# Side-chain changes in a minibinder against the GTP-binding protein Era

The target was the GTP-binding protein Era from Hyphomicrobiales.

Target sequence: MARLTSDFWVSAYLRQAAHDGLVAVLRRRGASEAGAIFVKLDRLDGTAALYGPAPQSLADDEGNRRFQLILDADPGSIEERVARERRFDSDLWLVEIENRQGDPRLDLVEA

Starting sequence of the 89-residue minibinder: SEIFRLLEEVAEKFGDSPNAKKIKELVERLERGEGDDPNDLLQEIIPALYELLREIKDDPDYAYWKNLAEALTEYLKRRLREKRAREAQ

Predicted structure:
Amino acid sequence: MARLTSDFWVSAYLRQAAHDGLVAVLRRRGASEAGAIFVKLDRLDGTAALYGPAPQSLADDEGNRRFQLILDADPGSIEERVARERRFDSDLWLVEIENRQGDPRLDLVEA
Amino acid sequence: SEIFRLLEEVAEKFGDSPNAKKIKELVERLERGEGDDPNDLLQEIIPALYELLREIKDDPDYAYWKNLAEALTEYLKRRLREKRAREAQ
């Protein structure tokens, strides 16, 4: 295990969010070793965003997880998009984080 | 509380499921109150309950159990907000 497993990464993400004074919860547990990680950001103003794994060509050499914006919409539309992602990948993880400032606390790539 | 009684109810109804057994164990640990952070246990219950929902999509009360999962998630979020507020004082 030279890289963080998905399980460990999600656990660390939740702990870091709490240290930052943010509310984050695990909605769906995926495959422990390498399940794809999706993060729903709720801005608490009727808008939300969904982030998912960035293309491998944009990941760094250390295997640090980078994310890309998938959808910026109302929370219900995000849930529908997650349902579609699950049809293609039943092993995905879903984490929710609340942040009025709109920062998902992720290492993002530019699209 | 009412959420915990409902969690016990769904776990008993579908007691052959490993996810239901996990929920039952976690609720019992919550009710004993010893040694574990309640919020950590709630965080473990939520994904197990959502996984159980996938197993029981044909249950006549599916919408009721889905509402329970949504309520539990909002309950944990409220608890985390309250904890953050206390620690900021």

Every structure and effect on binding described here was computed rather than measured, and is best read as a plausible estimate.

## Helices 3 and 4 against the target's strands and loops

The first candidate carried R84N, in binder helix 4. Arg84 had rested against Gly21 in a target loop and hydrogen-bonded to its backbone. The candidate was expected to be a weaker binder than the starting design, which remained the parent sequence, the best so far and the basis for the next change. It could not be placed reliably on the target, but asparagine was probably too short and polar to cover the loop.

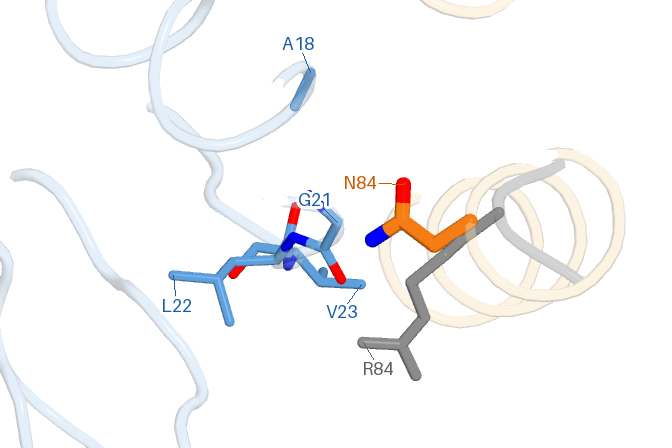
R84N laid onto the parent's pose near target Ala18, Gly21, Leu22 and Val23, with the old side chain gray, the new one orange and target residues blue. The close-ups each come from a single predicted structure, whose polar contacts are dashed; the text follows the consensus of the predictions, so the two can differ.

In helix 3, P47W replaced a proline that had nestled against target Leu26, Arg28 and Arg29. A much weaker binder was expected, and no dependable model of the complex emerged. The large rings of tryptophan may have found no room where the helix lay close to the target.

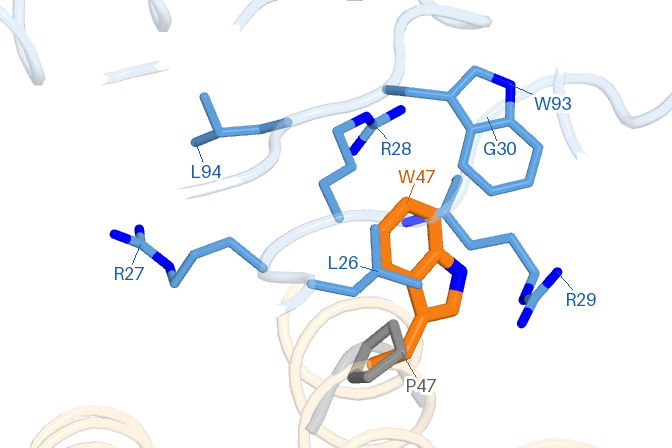
P47W laid onto the parent's pose, with target Leu26 through Gly30, Trp93 and Leu94.

K77N altered a helix 4 lysine that had lain across target Val23 and Val25 and formed salt bridges with Glu96 and Glu98. This candidate was expected to bind far more weakly, and its position on the target was uncertain. Lysine offers a hydrocarbon stem to nonpolar neighbors and a positive tip to acidic ones, and asparagine presumably could fill neither role.

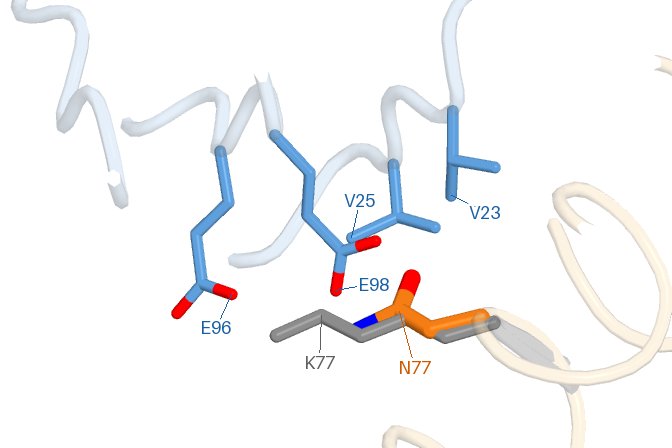
K77N superimposed on the parent's pose, beside target Val23, Val25, Glu96 and Glu98.

Gln43, in binder helix 3, had hydrogen-bonded to the backbone of target Leu26. With Q43I, the design was expected to be a weaker binder. The prediction settled on no clear arrangement, but an isoleucine side chain cannot form hydrogen bonds, so losing that link was a likely cause.

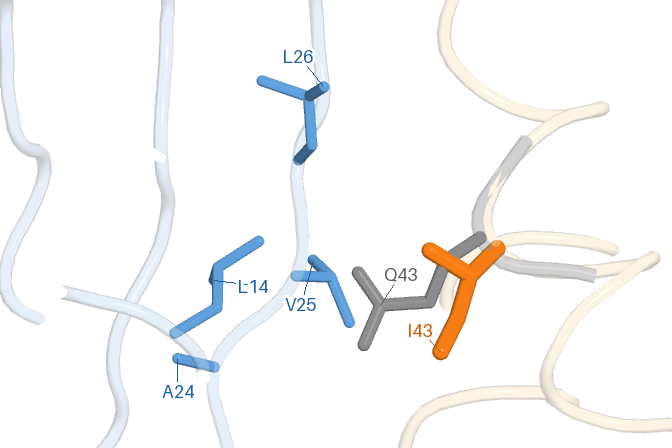
Q43I with target Leu14, Ala24, Val25 and Leu26.

R84F put an aromatic ring in place of the arginine that had touched target Gly21 and bonded to its backbone. The result was expected to be a stronger binder and became the parent sequence. Phe84 lay against target Ala18, Gly21, Leu22 and Val23. Covering this largely nonpolar patch apparently outweighed the lost hydrogen bond, a reasonable trade because a polar group must give up bonds to water before it can bond to a partner.

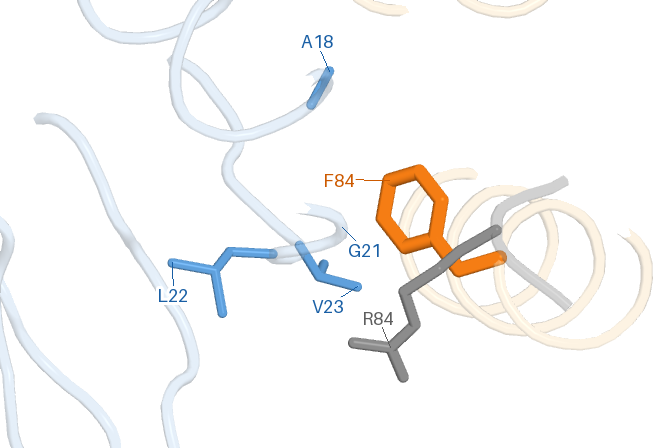
R84F beside target Ala18, Gly21, Leu22 and Val23.

In the new parent sequence, binder Pro47 leaned on target Leu26, and P47T exchanged it for threonine. Binding was expected to be weaker. Thr47 kept the contact and added a hydrogen bond to the Leu26 backbone, while binder Ile46 came to touch target Val25. In helix 4, however, Leu76 lost its packing against target Val25, and Lys77 against Val23 and Val25. Threonine may have shifted how the binder sat, so that a local gain cost more elsewhere.

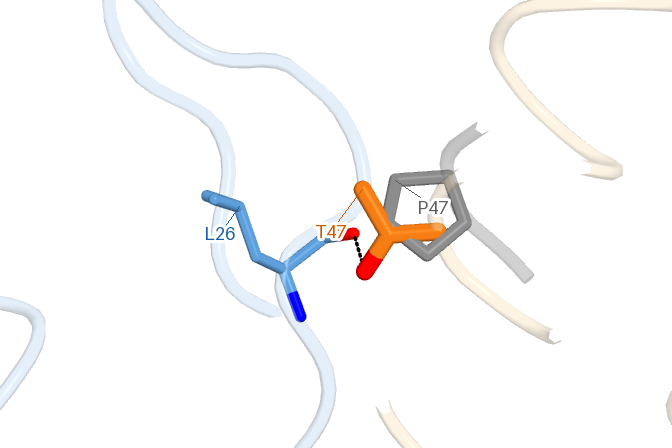
P47T next to target Leu26, with the parent binder laid onto the new pose.

L80S introduced serine where Leu80, in helix 4, had contacted target Val23. This was expected to give a far weaker binder, for which no trustworthy placement was found. A small hydroxyl side chain probably left the valine uncovered and interrupted the nonpolar face of the helix.

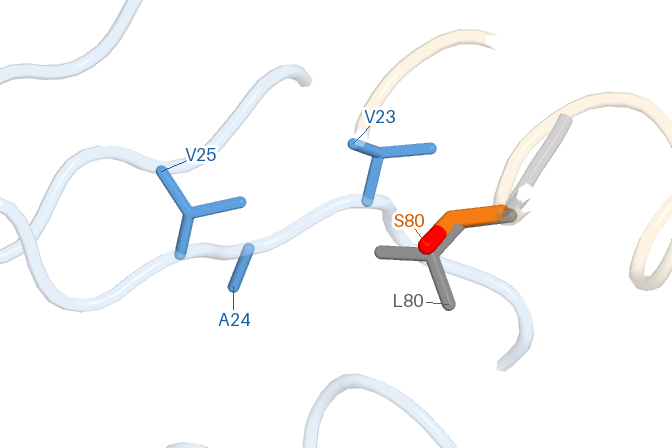
L80S laid onto the parent's pose near target Val23, Ala24 and Val25.

## Around the target's arginines and Leu26

Lys22, in binder helix 2, had sat near the similarly charged target Arg29, and K22E reversed its charge. The candidate was expected to be a stronger binder, so the change was carried forward with R84F. Glu22 made no persistent contact with the target, which suggested relief of repulsion as the benefit. Elsewhere, binder Gln43 gained packing against target Val25 and Leu26 and lost a hydrogen bond that it had made in the parent to the Ala24 backbone.

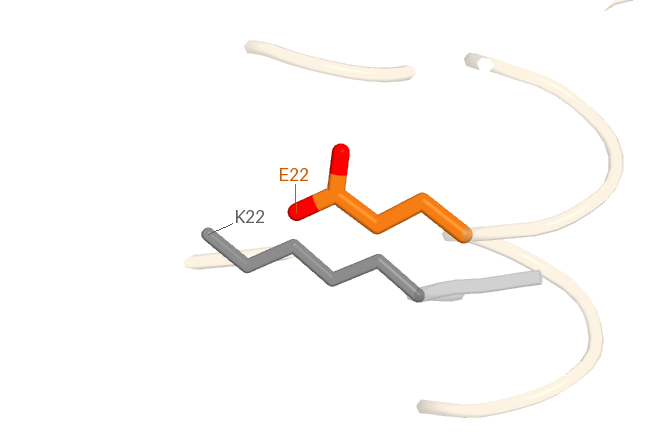
K22E, with no target residue near enough to be drawn.

Q43T shortened that glutamine, which now lay against target Val25 and Leu26 and still bonded to the Leu26 backbone. The expectation was a much weaker binder. Thr43 had no lasting hold on the target, and binder Pro47 lost contact with target Arg28. Threonine can form hydrogen bonds, but it seemingly lacked the reach to do so here.

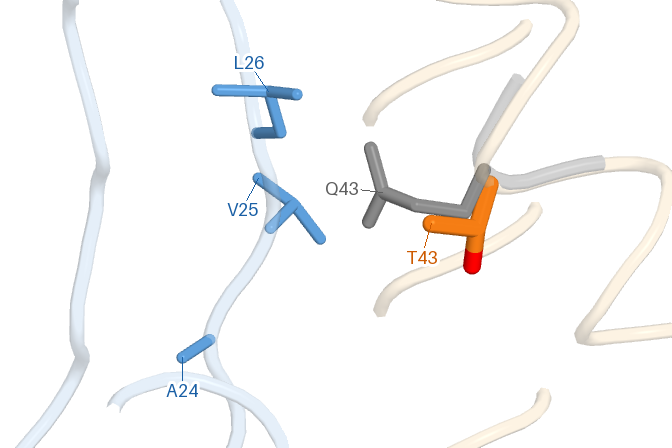
Q43T alongside target Ala24, Val25 and Leu26.

R54E reversed a charge in helix 3, where Arg54 had pressed against target Arg86 and lain close to the positive charges of both Arg86 and Arg28. Expected to be a stronger binder, this candidate became the parent sequence, now carrying K22E/R54E/R84F. Glu54 stayed against target Arg86 and formed a salt bridge with it. The likely gain came from turning repulsion into attraction while keeping the packing.

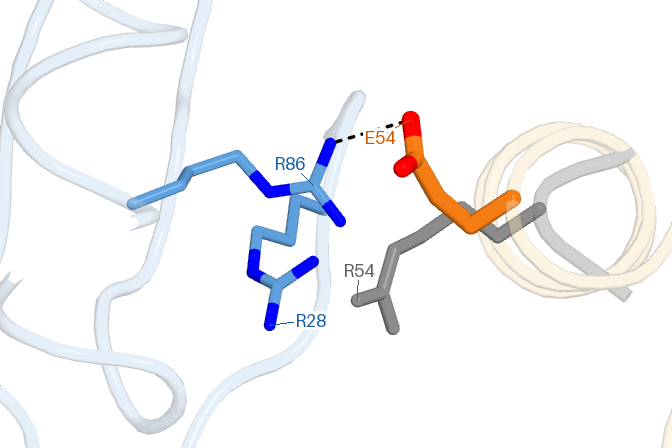
R54E with target Arg28 and Arg86.

Q43L offered a nonpolar side chain of roughly similar size in place of the glutamine that touched target Val25 and Leu26 and bonded to the latter's backbone. It was expected to make the binder far weaker. Leu43 retained only the contact with Val25. Together with the isoleucine and threonine results, this suggested that the position needed both length and a polar tip.

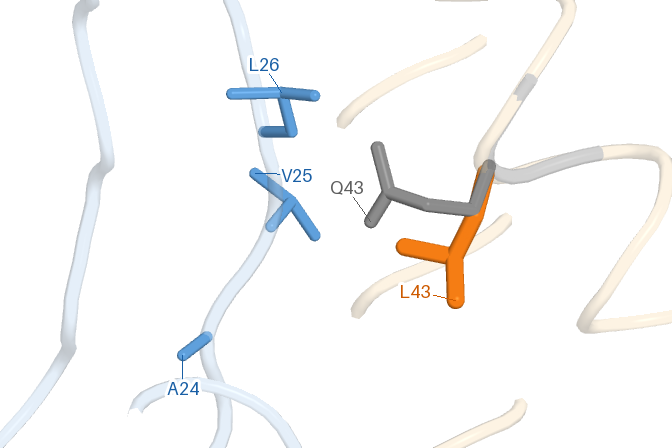
Q43L beside target Ala24, Val25 and Leu26.

## Along helix 4

L80F enlarged the binder leucine that rested on target Val23. The candidate was expected to bind about as well as the parent sequence, and the change was not kept. Phe80 reached target Val25 as well as Val23, without evident benefit. Set beside the serine result, this implied that a sizable nonpolar side chain mattered and that leucine already sufficed.

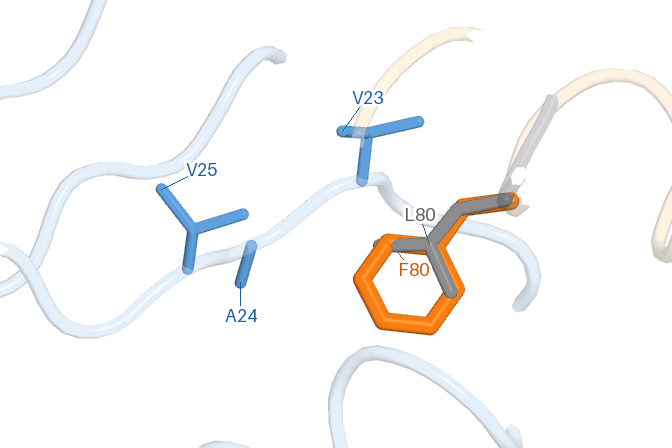
L80F with target Val23, Ala24 and Val25.

K83R swapped one positive residue for another at a binder position that had no regular partner on the target. Expected binding was essentially unchanged, and Lys83 stayed. Arginine found no partner either, so the interface probably had little to respond to.

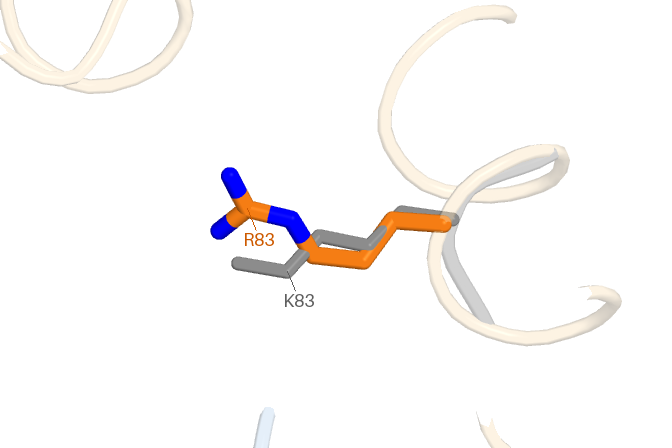
K83R, with no target residue within drawing distance.

K77I placed a branched hydrocarbon where the binder's lysine had spanned target Val23 and Val25 and paired with Glu96 and Glu98. A far weaker binder was expected. Ile77 still touched Val23, but the Val25 contact and the salt bridges were gone. Since neither polar asparagine nor nonpolar isoleucine could stand in, lysine's combination of length and positive charge appeared to be what counted.

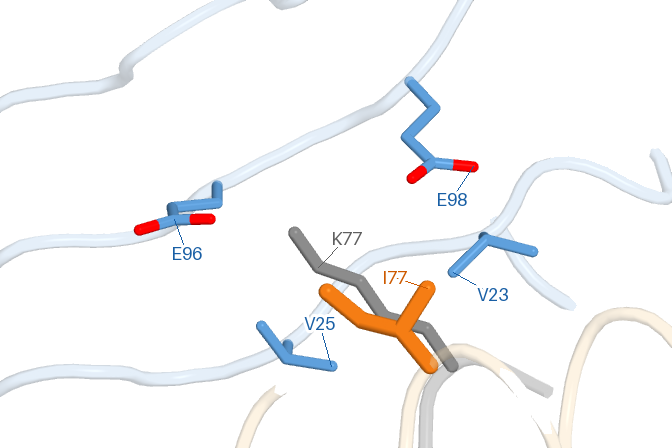
K77I among target Val23, Val25, Glu96 and Glu98.

F84I removed the binder ring that had covered target Ala18, Gly21, Leu22 and Val23. This candidate was expected to be neither clearly stronger nor clearly weaker, so Phe84 was retained. Ile84 contacted Gly21 and Leu22, while binder Arg81 picked up a contact with target Val23. The patch seemed to call for nonpolar bulk, which asparagine had lacked, without requiring an aromatic ring.

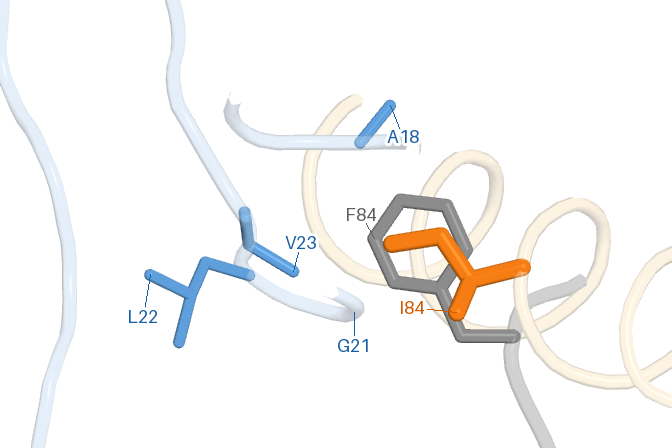
F84I near target Ala18, Gly21, Leu22 and Val23.

## Helix 3 and the surface beyond the contacts

E51Q neutralized a helix 3 glutamate that had formed a salt bridge with target Arg28. The design was expected to be a comparable binder, and the parent sequence stood. Gln51 only grazed target Arg28 and Arg29, but binder Glu54 now paired with Arg28, giving up its packing against Arg86. Binder Lys77 also lost its salt bridge to target Glu98. The acid one helical turn away may have compensated for the missing charge.

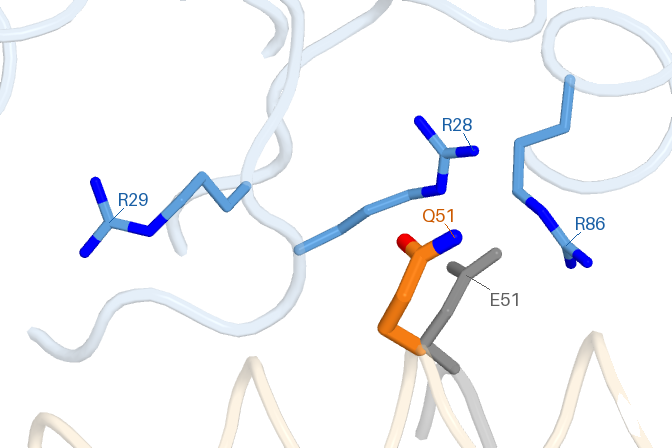
E51Q with target Arg28, Arg29 and Arg86.

Y64K changed a helix 4 tyrosine that had made no consistent contact with the target. Little difference in binding was expected, and the change was left behind. Lys64 likewise stayed out of the interface, which probably accounted for the tolerance. Binder Arg81 gained a contact with target Val23, to no apparent effect.

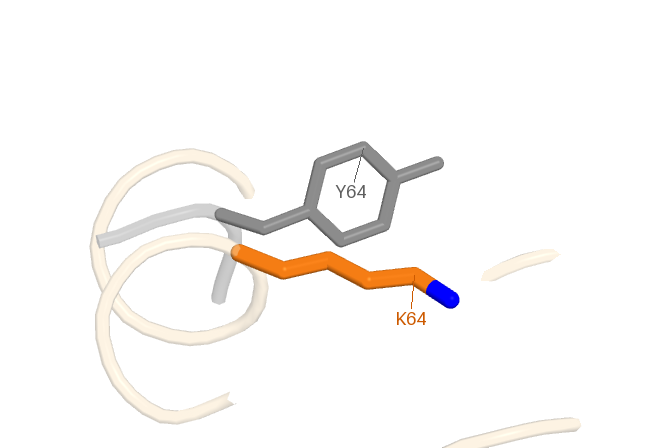
Y64K, with no target residue close enough to appear.

I46E added a negative charge to helix 3, where Ile46 had only brushed target Leu26 and Arg27. The candidate was expected to be a weaker binder. Yet Glu46 lay against target Val25 and Arg27 and formed a salt bridge with the arginine, while binder Gln43 traded its packing on target Leu26 for a hydrogen bond to the Ala24 backbone. These contacts did not readily explain the result. Stripping water from the carboxylate may have cost more than the salt bridge returned.

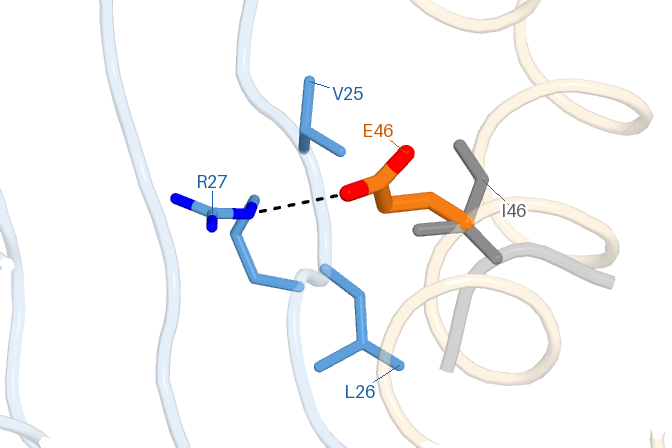
I46E beside target Val25, Leu26 and Arg27.

P47I substituted isoleucine for the binder proline, which in this parent sequence sat against target Leu26 and Arg28. Binding was expected to be much weaker, and the proline was kept. Ile47 touched Leu26 but no longer Arg28. As with tryptophan and threonine, the replacement probably could not reproduce the close fit of proline's compact ring.

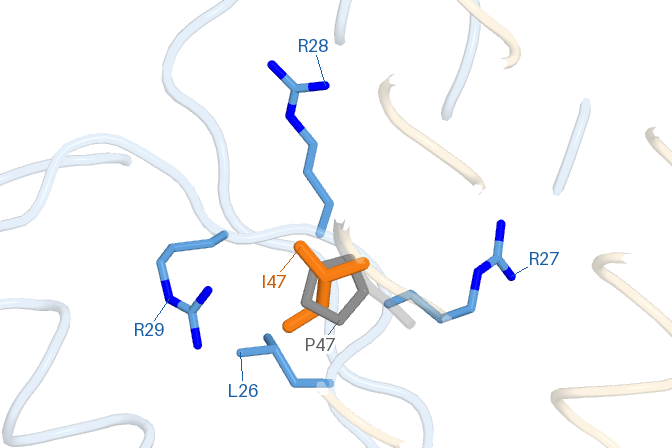
P47I with target Leu26, Arg27, Arg28 and Arg29.

## The interface as a whole

The best design carried K22E/R54E/R84F. It was expected to be a far stronger binder than the starting design, and its interface was modelled with confidence.

Final sequence: SEIFRLLEEVAEKFGDSPNAKEIKELVERLERGEGDDPNDLLQEIIPALYELLEEIKDDPDYAYWKNLAEALTEYLKRRLREKFAREAQ

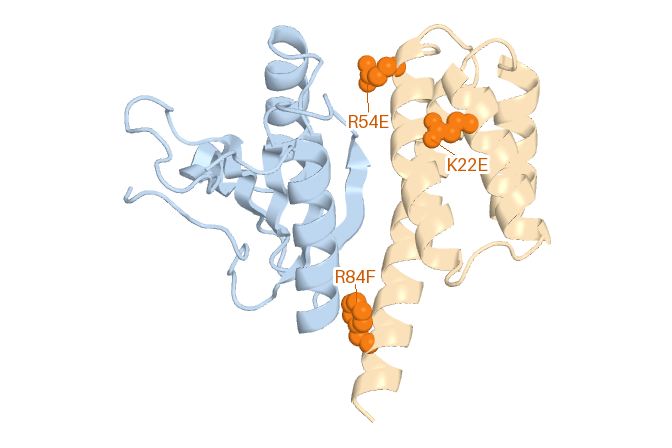
The whole final complex, with the target pale blue, the binder pale orange and the side chains changed by K22E/R54E/R84F as orange spheres.

The predictions favored a binder that laid helices 3 and 4 over the target's stretch from Gly21 to Arg28. On helix 3, they preferred the long, polar Gln43, which reached the backbone of target Leu26, and the compact Pro47. On helix 4, they preferred Lys77, with its stem on target Val23 and Val25 and its charge beside Glu96 and Glu98. They also favored substantial nonpolar side chains at binder positions 80 (leucine or phenylalanine) and 84 (phenylalanine or isoleucine). Binder Tyr50, Leu76 and Arg81 contacted target Arg27, Val25 and Glu98, respectively, but were never varied, so their requirements remained open.

Near target Arg28, Arg29 and Arg86, the predictions favored glutamate over the original positive residues at binder positions 22 and 54, and tolerated glutamine at 51 with Glu54 present. That preference for acids did not extend to position 46. The things to avoid, by these predictions, were positive charges at 22 and 54, small polar residues at 80 and 84, glutamate at 46, and replacements that sacrificed the reach and hydrogen bonding of Gln43, the shape of Pro47 or the length and charge of Lys77.